Engineer: A tryptophan on one of the target's helices stands out at this site, next to a set of exposed strands. The target is an oxidoreductase of the zinc-binding dehydrogenase family from Bacillota, and the design is a 66-residue minibinder.

Target sequence: MRSNVLIPNAQIYPVDTDLPWTELAAIPETYYTAFCSLENLRISAEHSVLVRGGASGVGVAALHLLRGKYPDMRIDGTTRRADIRSSLLAEGYTDIVIDRDGRLETERAYDRILELVGPAVIKDSMKHLCRFGILCSTGQLGGKWYLEQFDPIIDLAEDSYLTSFYSGNVREGRLNDLLDYIDRYRVRIRPEKIFSLSEIIDAHRYLESRTGFGKVVIVI

Starting binder: MERVIASLSLSDEEAKLLLDNPGEIEVEDNSGKKRKVPAFLYFDGNRYYLLAEVPKDYKKIEIEFP

Predicted starting complex, target first:
Amino acid sequence: MRSNVLIPNAQIYPVDTDLPWTELAAIPETYYTAFCSLENLRISAEHSVLVRGGASGVGVAALHLLRGKYPDMRIDGTTRRADIRSSLLAEGYTDIVIDRDGRLETERAYDRILELVGPAVIKDSMKHLCRFGILCSTGQLGGKWYLEQFDPIIDLAEDSYLTSFYSGNVREGRLNDLLDYIDRYRVRIRPEKIFSLSEIIDAHRYLESRTGFGKVVIVI
Amino acid sequence: MERVIASLSLSDEEAKLLLDNPGEIEVEDNSGKKRKVPAFLYFDGNRYYLLAEVPKDYKKIEIEFP
């Protein structure tokens, strides 16, 4: 039996861009989430930034967006996987901090923290937030959805801010702001891996076992 | 014509059906005229997205399942 399914107009986003389809496909939701989270961080050129969860697709997207506008900014990333340090540095991080059992191996503090690991580590991330800094909680790669037993007086960094971003539905205006940003700052969009339709089995195997980072795209 | 991105809530079975039988989308413009256009389906590890060029004055877009 044949059927037609209506796409709600709220889920259809007109875009004004000359990007190749393969680059455009890499943008929702990963780059959109990164872009909006960075907006919530209110970043300026003098800030130092930590991306906690730096090997994630959103983390790498955030790095690319920041490097387009701020080529000389200190942008550090975290990973639990020491073996990918060199690959992450090659992506453009200033330095890579090892996350050992939810504790960062650094004494450095940052003006802005993009928190992709989430509630499992927010208390530790706050120890690395400068006074008046902002931490944006966007992900839960650490598997915890809720921040439990949080004492705002003790656990927040001095005079700091905790905010969040939820990427429910993509908003057309923000998506086009992102596309304008990419064009203006010449942000290079690089999918981690591109598969053709004939490679669908390989794409699924790659996603299940992958050791890389970034976005995977299947092209029809 | 303009480029659009659509966010889809597809099961893996529905996505496989579209990938095995490349779909056309049906686009209705403001005058009520319908046409079928090709579409690209992408999976980002979490969601399926549909990309297509459609008339600028589209009124609605439908996915046709075989």

Analyst: Every structure and binding outcome here is a computed prediction, with no assay behind it. Each step makes one or more swaps in the baseline, the best binder so far.

Engineer: Tell me whether Y58W leaves predicted binding better or worse than at the start.

Analyst: Better. In a binder loop, Y58 rests against the target's I12. Tryptophan keeps that contact and also reaches target N9, so its larger ring probably covers more surface. Binder V4 loses target P14, and binder R47 loses its salt bridge to target E29, but Y58W enters the baseline.

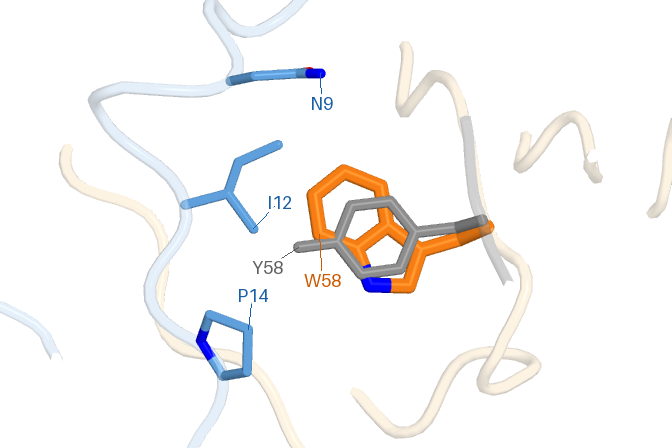
Y58W beside target N9, I12 and P14, with the old side chain gray, the new one orange and target residues blue. Each close-up shows one of several predicted models, with close polar atoms joined by dashes; the description keeps to bonds found in a majority of the models.

Engineer: Is modelled binding impaired by L41F?

Analyst: Not at all; it's enhanced. On the binder's third strand, L41 leans on target I220, whereas F41 makes a backbone-to-backbone hydrogen bond with it. The ring may help seat the strand for pairing. Other contacts rearrange, with binder E2, E14 and P22 meeting target P14, V5 and I220 respectively. L41F is kept.

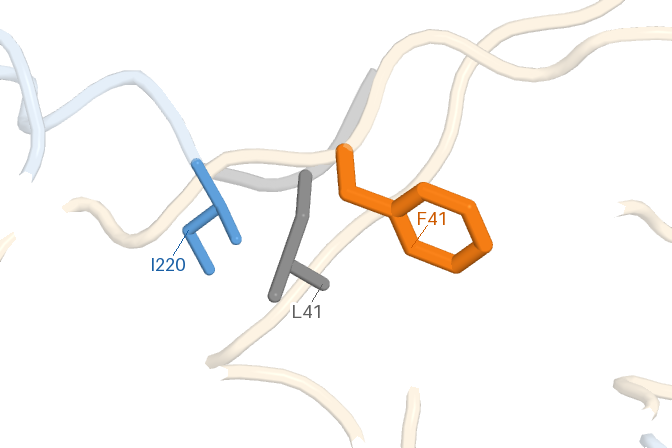
L41F with target I220.

Engineer: What effect does E2P have on how well the binder recognises the target?

Analyst: Predicted recognition looks essentially the same. E2, early in the binder's first strand, touches target P14, while proline finds no lasting contact. That touch seems dispensable, and the baseline stays.

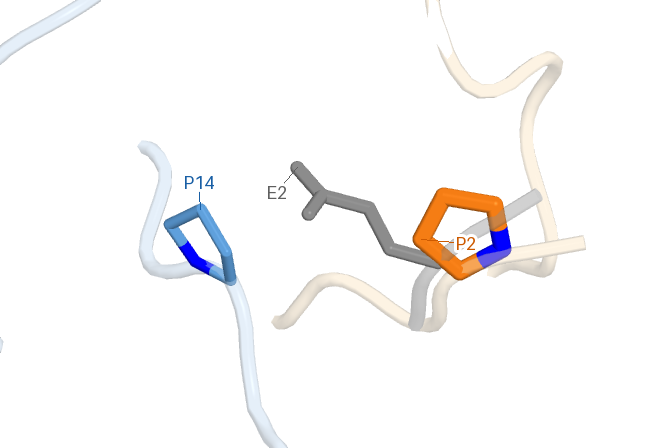
E2P with target P14.

Engineer: Is binding preserved in the F40L variant?

Analyst: Yes, essentially preserved in the prediction. On the binder's third strand, F40 lies against target W21 and V219. The smaller leucine reaches only V219, which suggests this position need not touch W21. The baseline retains F40.

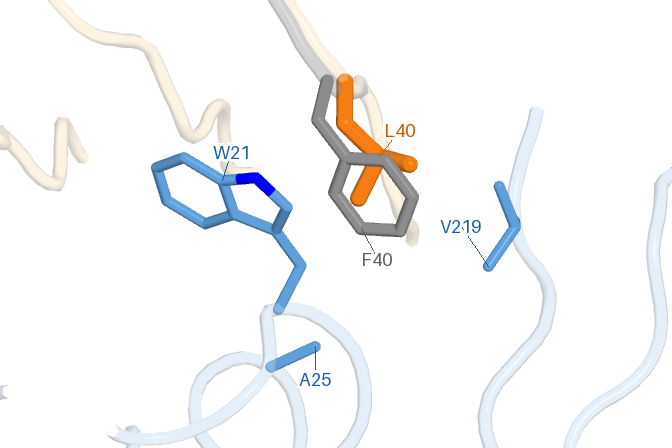
F40L with target W21, A25 and V219.

Engineer: Which better describes R3E: a stronger binder than the baseline, or a weaker one?

Analyst: A far weaker one, as predicted. R3, on the binder's first strand, pairs its backbone with target V15, hydrogen-bonds to the backbone of T17 and L19, and lies against W21. Glutamate is shorter and cannot donate hydrogen bonds to carbonyls as arginine's side chain does. That is a likely cause, though the variant has no reliable placement to inspect. R3 stays.

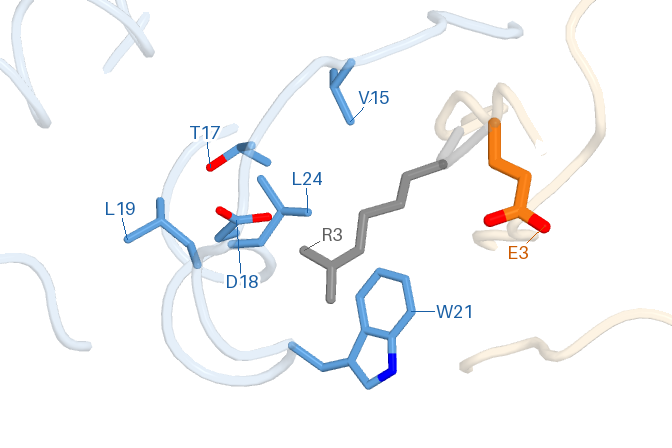
R3E laid onto the earlier design's pose, with target V15, T17, D18, L19, W21 and L24.

Engineer: Does K59Q leave binding better or worse than the baseline?

Analyst: Neither; computed binding looks about equal. This position on the binder's fifth strand hydrogen-bonds to target N9 through its backbone, and glutamine does the same, so the side chain probably matters little. The swap is not kept.

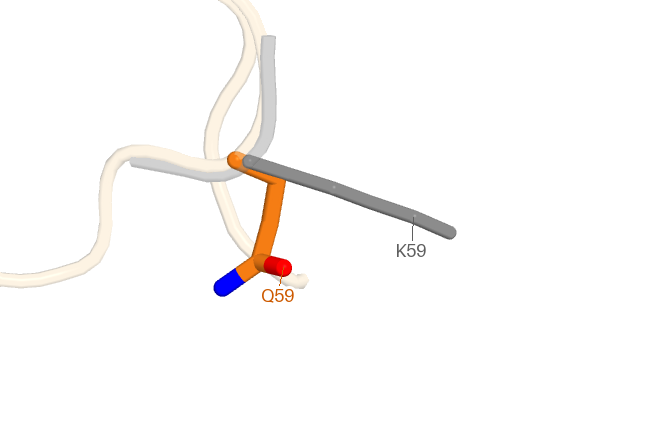
K59Q, with no target residue close enough to draw.

Engineer: Is binding impaired by E2K, V4S and F40M together?

Analyst: Yes, severely impaired in the prediction. On the binder's first strand, K2 trades target P14 for a salt bridge with E172, and S4 only grazes target I12, where valine fits snugly. On the third strand, M40 keeps target W21 but exchanges V219 for T22, A25 and V217. The binder shifts, its R3 leaving target W21 and its I5 leaving target V15 and P28. Losing the nonpolar valine is a plausible cause, but no swap is isolated, and all are dropped.

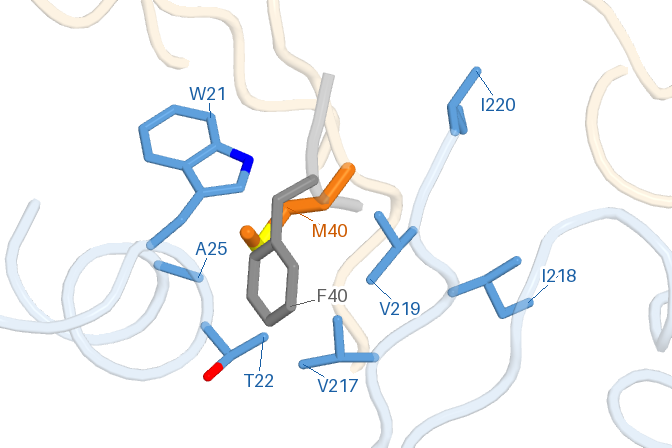
F40M, with the old binder laid onto the new pose, beside target W21, T22, A25 and V217 through I220.

Engineer: How does D44S affect recognition of the target?

Analyst: Modelled recognition looks essentially the same. D44, in a binder loop, forms a salt bridge with target K215. Serine instead hydrogen-bonds to K215 and the backbone of target V216, apparently an even trade. The baseline keeps D44.

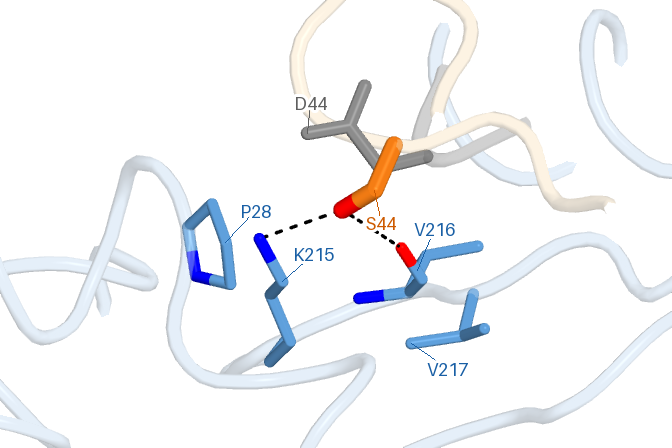
D44S with target P28, K215, V216 and V217.

Engineer: Is binding preserved with E2V, W58Q and I63N?

Analyst: No, predicted binding is greatly reduced. In the baseline, binder E2 touches target P14, and binder W58 covers target N9 and I12. I63, on the binder's fifth strand, pairs with the backbone of target V5 and nestles against I7. The variant cannot be placed with confidence. Polar amides at 58 and 63 may suit the target's isoleucines poorly, but the effects can't be separated. None is kept.

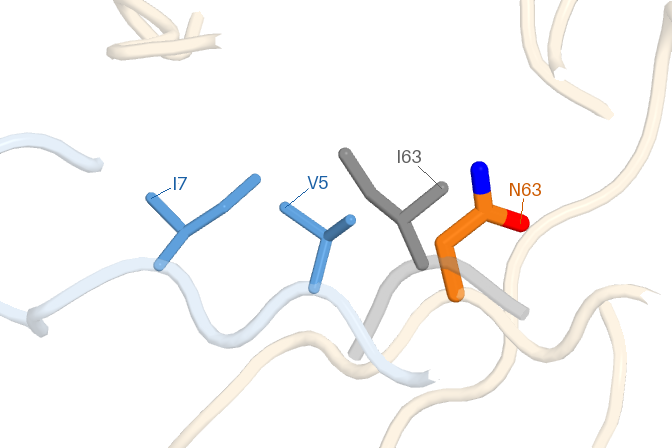
I63N with target V5 and I7.

Engineer: Is the variant with Y49F, I61D and I63L a stronger binder than the baseline, or a weaker one?

Analyst: A much weaker one, as modelled. F49, on the binder's fourth strand, touches target P28 just as tyrosine does. On the fifth strand, D61 gives up target I12 and backbone pairing with I7, meeting N9 instead. Binder L63 contacts target I7 and I12 but no longer pairs with V5. A charge on this nonpolar face may unseat the strand, although D61 can't be blamed alone. The baseline stands.

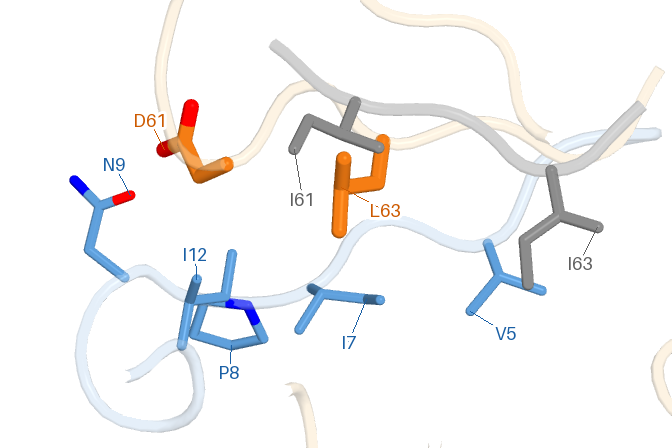
I63L and I61D, with the old binder laid onto the new pose, beside target V5, I7, P8, N9 and I12.

Engineer: Tell me whether E2D, S9Y and F65L leave binding better or worse.

Analyst: Neither; predicted binding looks about equal. Binder D2 lets go of target P14, and Y9, in a binder loop, rests on target Q11 where serine makes a hydrogen bond. On the binder's fifth strand, L65 loses packing against target S3 but still pairs with its backbone and touches V5, which may be enough. The baseline is unchanged.

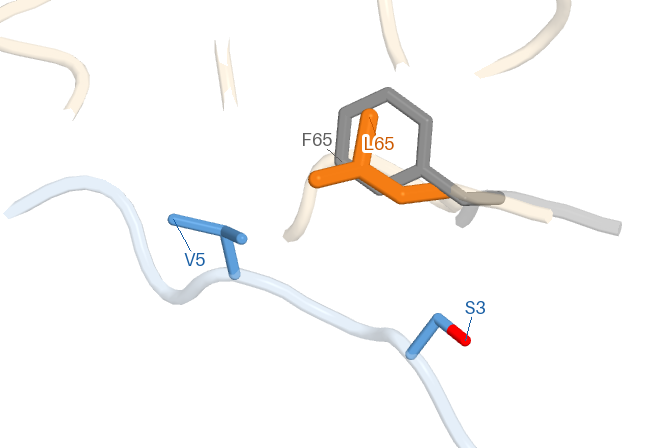
F65L with target S3 and V5.

Engineer: Is binding impaired by F65Y?

Analyst: No, it's predicted to be preserved. Like leucine, tyrosine keeps the backbone bond to target S3 and the contact with V5. Binder E14 loses target V5, and binder L19 and P22 lose target I220, at no evident cost. F65 remains.

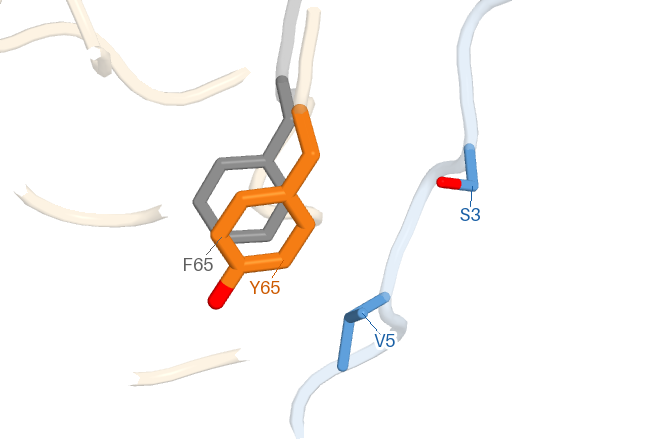
F65Y with target S3 and V5.

Engineer: Help me understand the effect of Y42F, Y49W and E62M on recognition.

Analyst: Predicted recognition improves. On the binder's third strand, F42 stays against target A25 and V217 while giving up tyrosine's hydrogen bond to the A25 backbone. Binder W49 extends from target P28 to E29. On the fifth strand, M62 loses glutamate's contact and hydrogen bond with target N4 but keeps V5 and L6. Nearby, binder N46 gains a hydrogen bond to target E29, and binder D44 gains a backbone bond to target K215, though it nears E29's like charge. Broader nonpolar coverage may explain the gain, but no single swap can take the credit. All three enter the baseline.

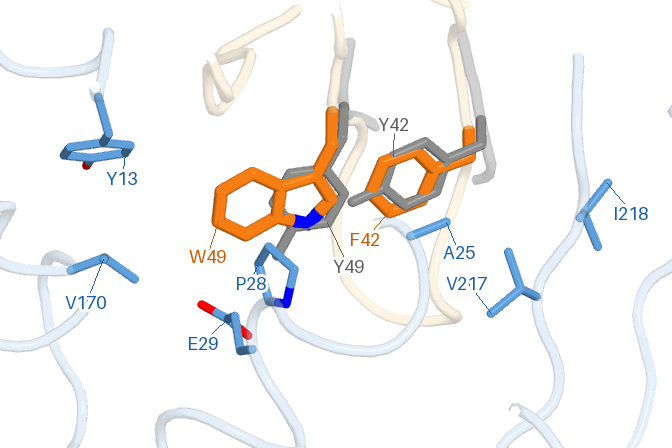
Y42F and Y49W with target Y13, A25, P28, E29, V170, V217 and I218.

Engineer: Is binding preserved with R3Y, L10Y and W58K?

Analyst: No, computed binding is sharply reduced, and there is no dependable pose. Tyrosine probably cannot reproduce binder R3's bonds to the backbone of target T17 and L19, and lysine lacks the ring that binder W58 lays over target N9 and I12. L10, in a binder loop, only brushes target V5 beforehand. The R3E step makes position 3 a suspect without settling the matter. All are discarded.

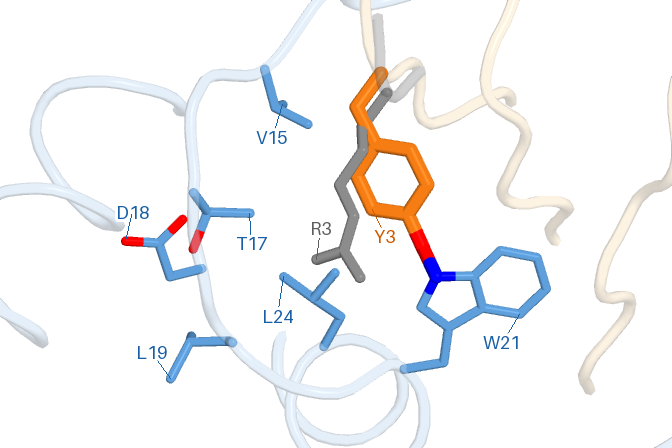
R3Y with target V15, T17, D18, L19, W21 and L24.

Engineer: Which better describes I5R: stronger than the baseline, or weaker?

Analyst: Far weaker in the prediction. On the binder's first strand, I5 pairs with the backbone of target Y13 and sits among V15, L24 and P28. Arginine keeps the pairing and hydrogen-bonds to the backbone of target L24 and I27, but the nonpolar packing is lost. Those bonds probably cannot repay the cost of burying a charge. I5 stays.

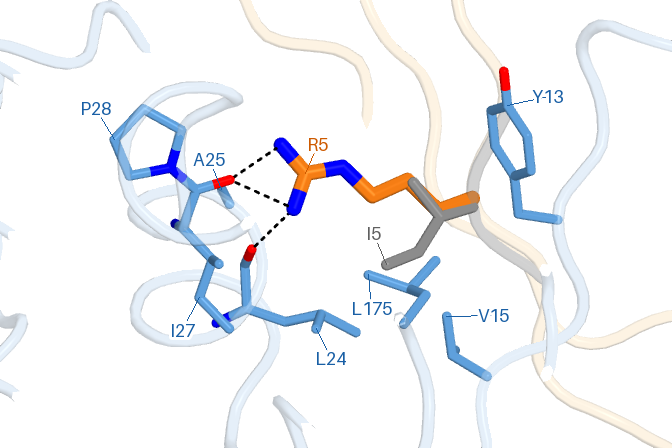
I5R with target Y13, V15, L24, A25, I27, P28 and L175.

Engineer: Does S7R leave binding better or worse than the baseline?

Analyst: Neither; expected binding looks about equal. At the end of the binder's first strand, both residues pair with the backbone of target Q11. Arginine also reaches the backbone of target G168, while binder D44 loses its backbone bond to target K215 and binder N46 its bond to target E29. Gains and losses may cancel, and S7 remains.

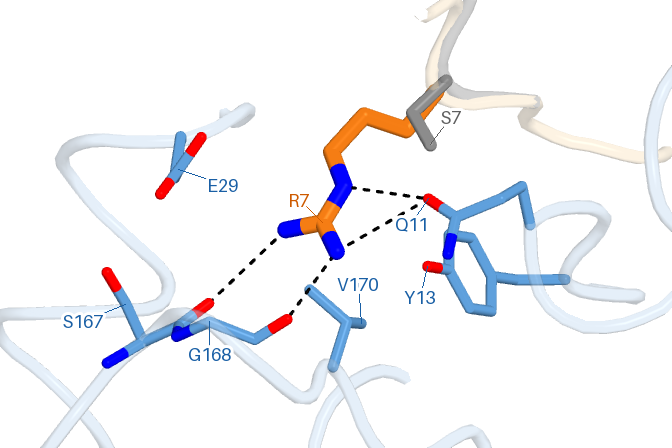
S7R with target Q11, Y13, E29, S167, G168 and V170.

Engineer: Which design comes out best overall?

Analyst: The one carrying L41F, Y42F, Y49W, Y58W and E62M. It is predicted to bind far better than the start, and its interface is modelled with confidence.

Final binder: MERVIASLSLSDEEAKLLLDNPGEIEVEDNSGKKRKVPAFFFFDGNRYWLLAEVPKDWKKIMIEFP

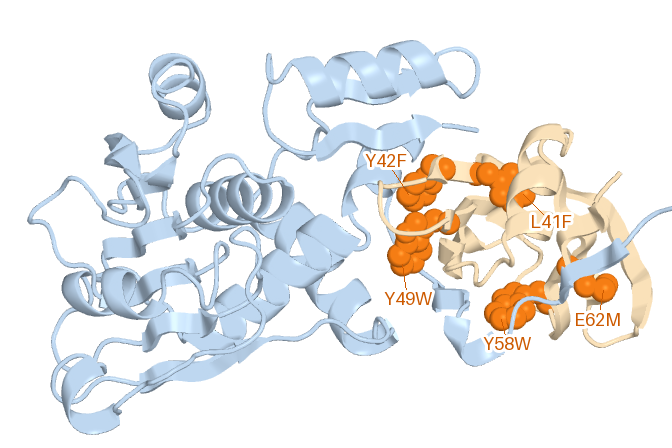
The whole final complex, with the target pale blue, the binder pale orange and side chains that differ from the start as orange spheres.

Engineer: What does this target want from a binder?

Analyst: The predictions favor backbone pairing along its exposed strands. Binder positions 3, 5 and 7 pair with target V15, Y13 and Q11; 61 and 63 with target I7 and V5; and 41 and 43 with target I220 and I218.

Among binder side chains, single swaps support arginine at 3, reaching the target backbone beside W21, and isoleucine at 5, in the nonpolar patch around target L24. They also favor phenylalanine at 41 and tryptophan at 58. With less certainty, grouped swaps favor keeping V4, I61 and I63 against the target's I7 and I12, and adopting F42, W49 and M62 as a set.

Binder positions 2, 7, 9, 40, 44, 59 and 65 each accept at least one alternative with little predicted change. The predictions argue against reversing the charge at 3 or burying one at 5 and, more tentatively, against polar or charged side chains at 4, 58, 61 and 63.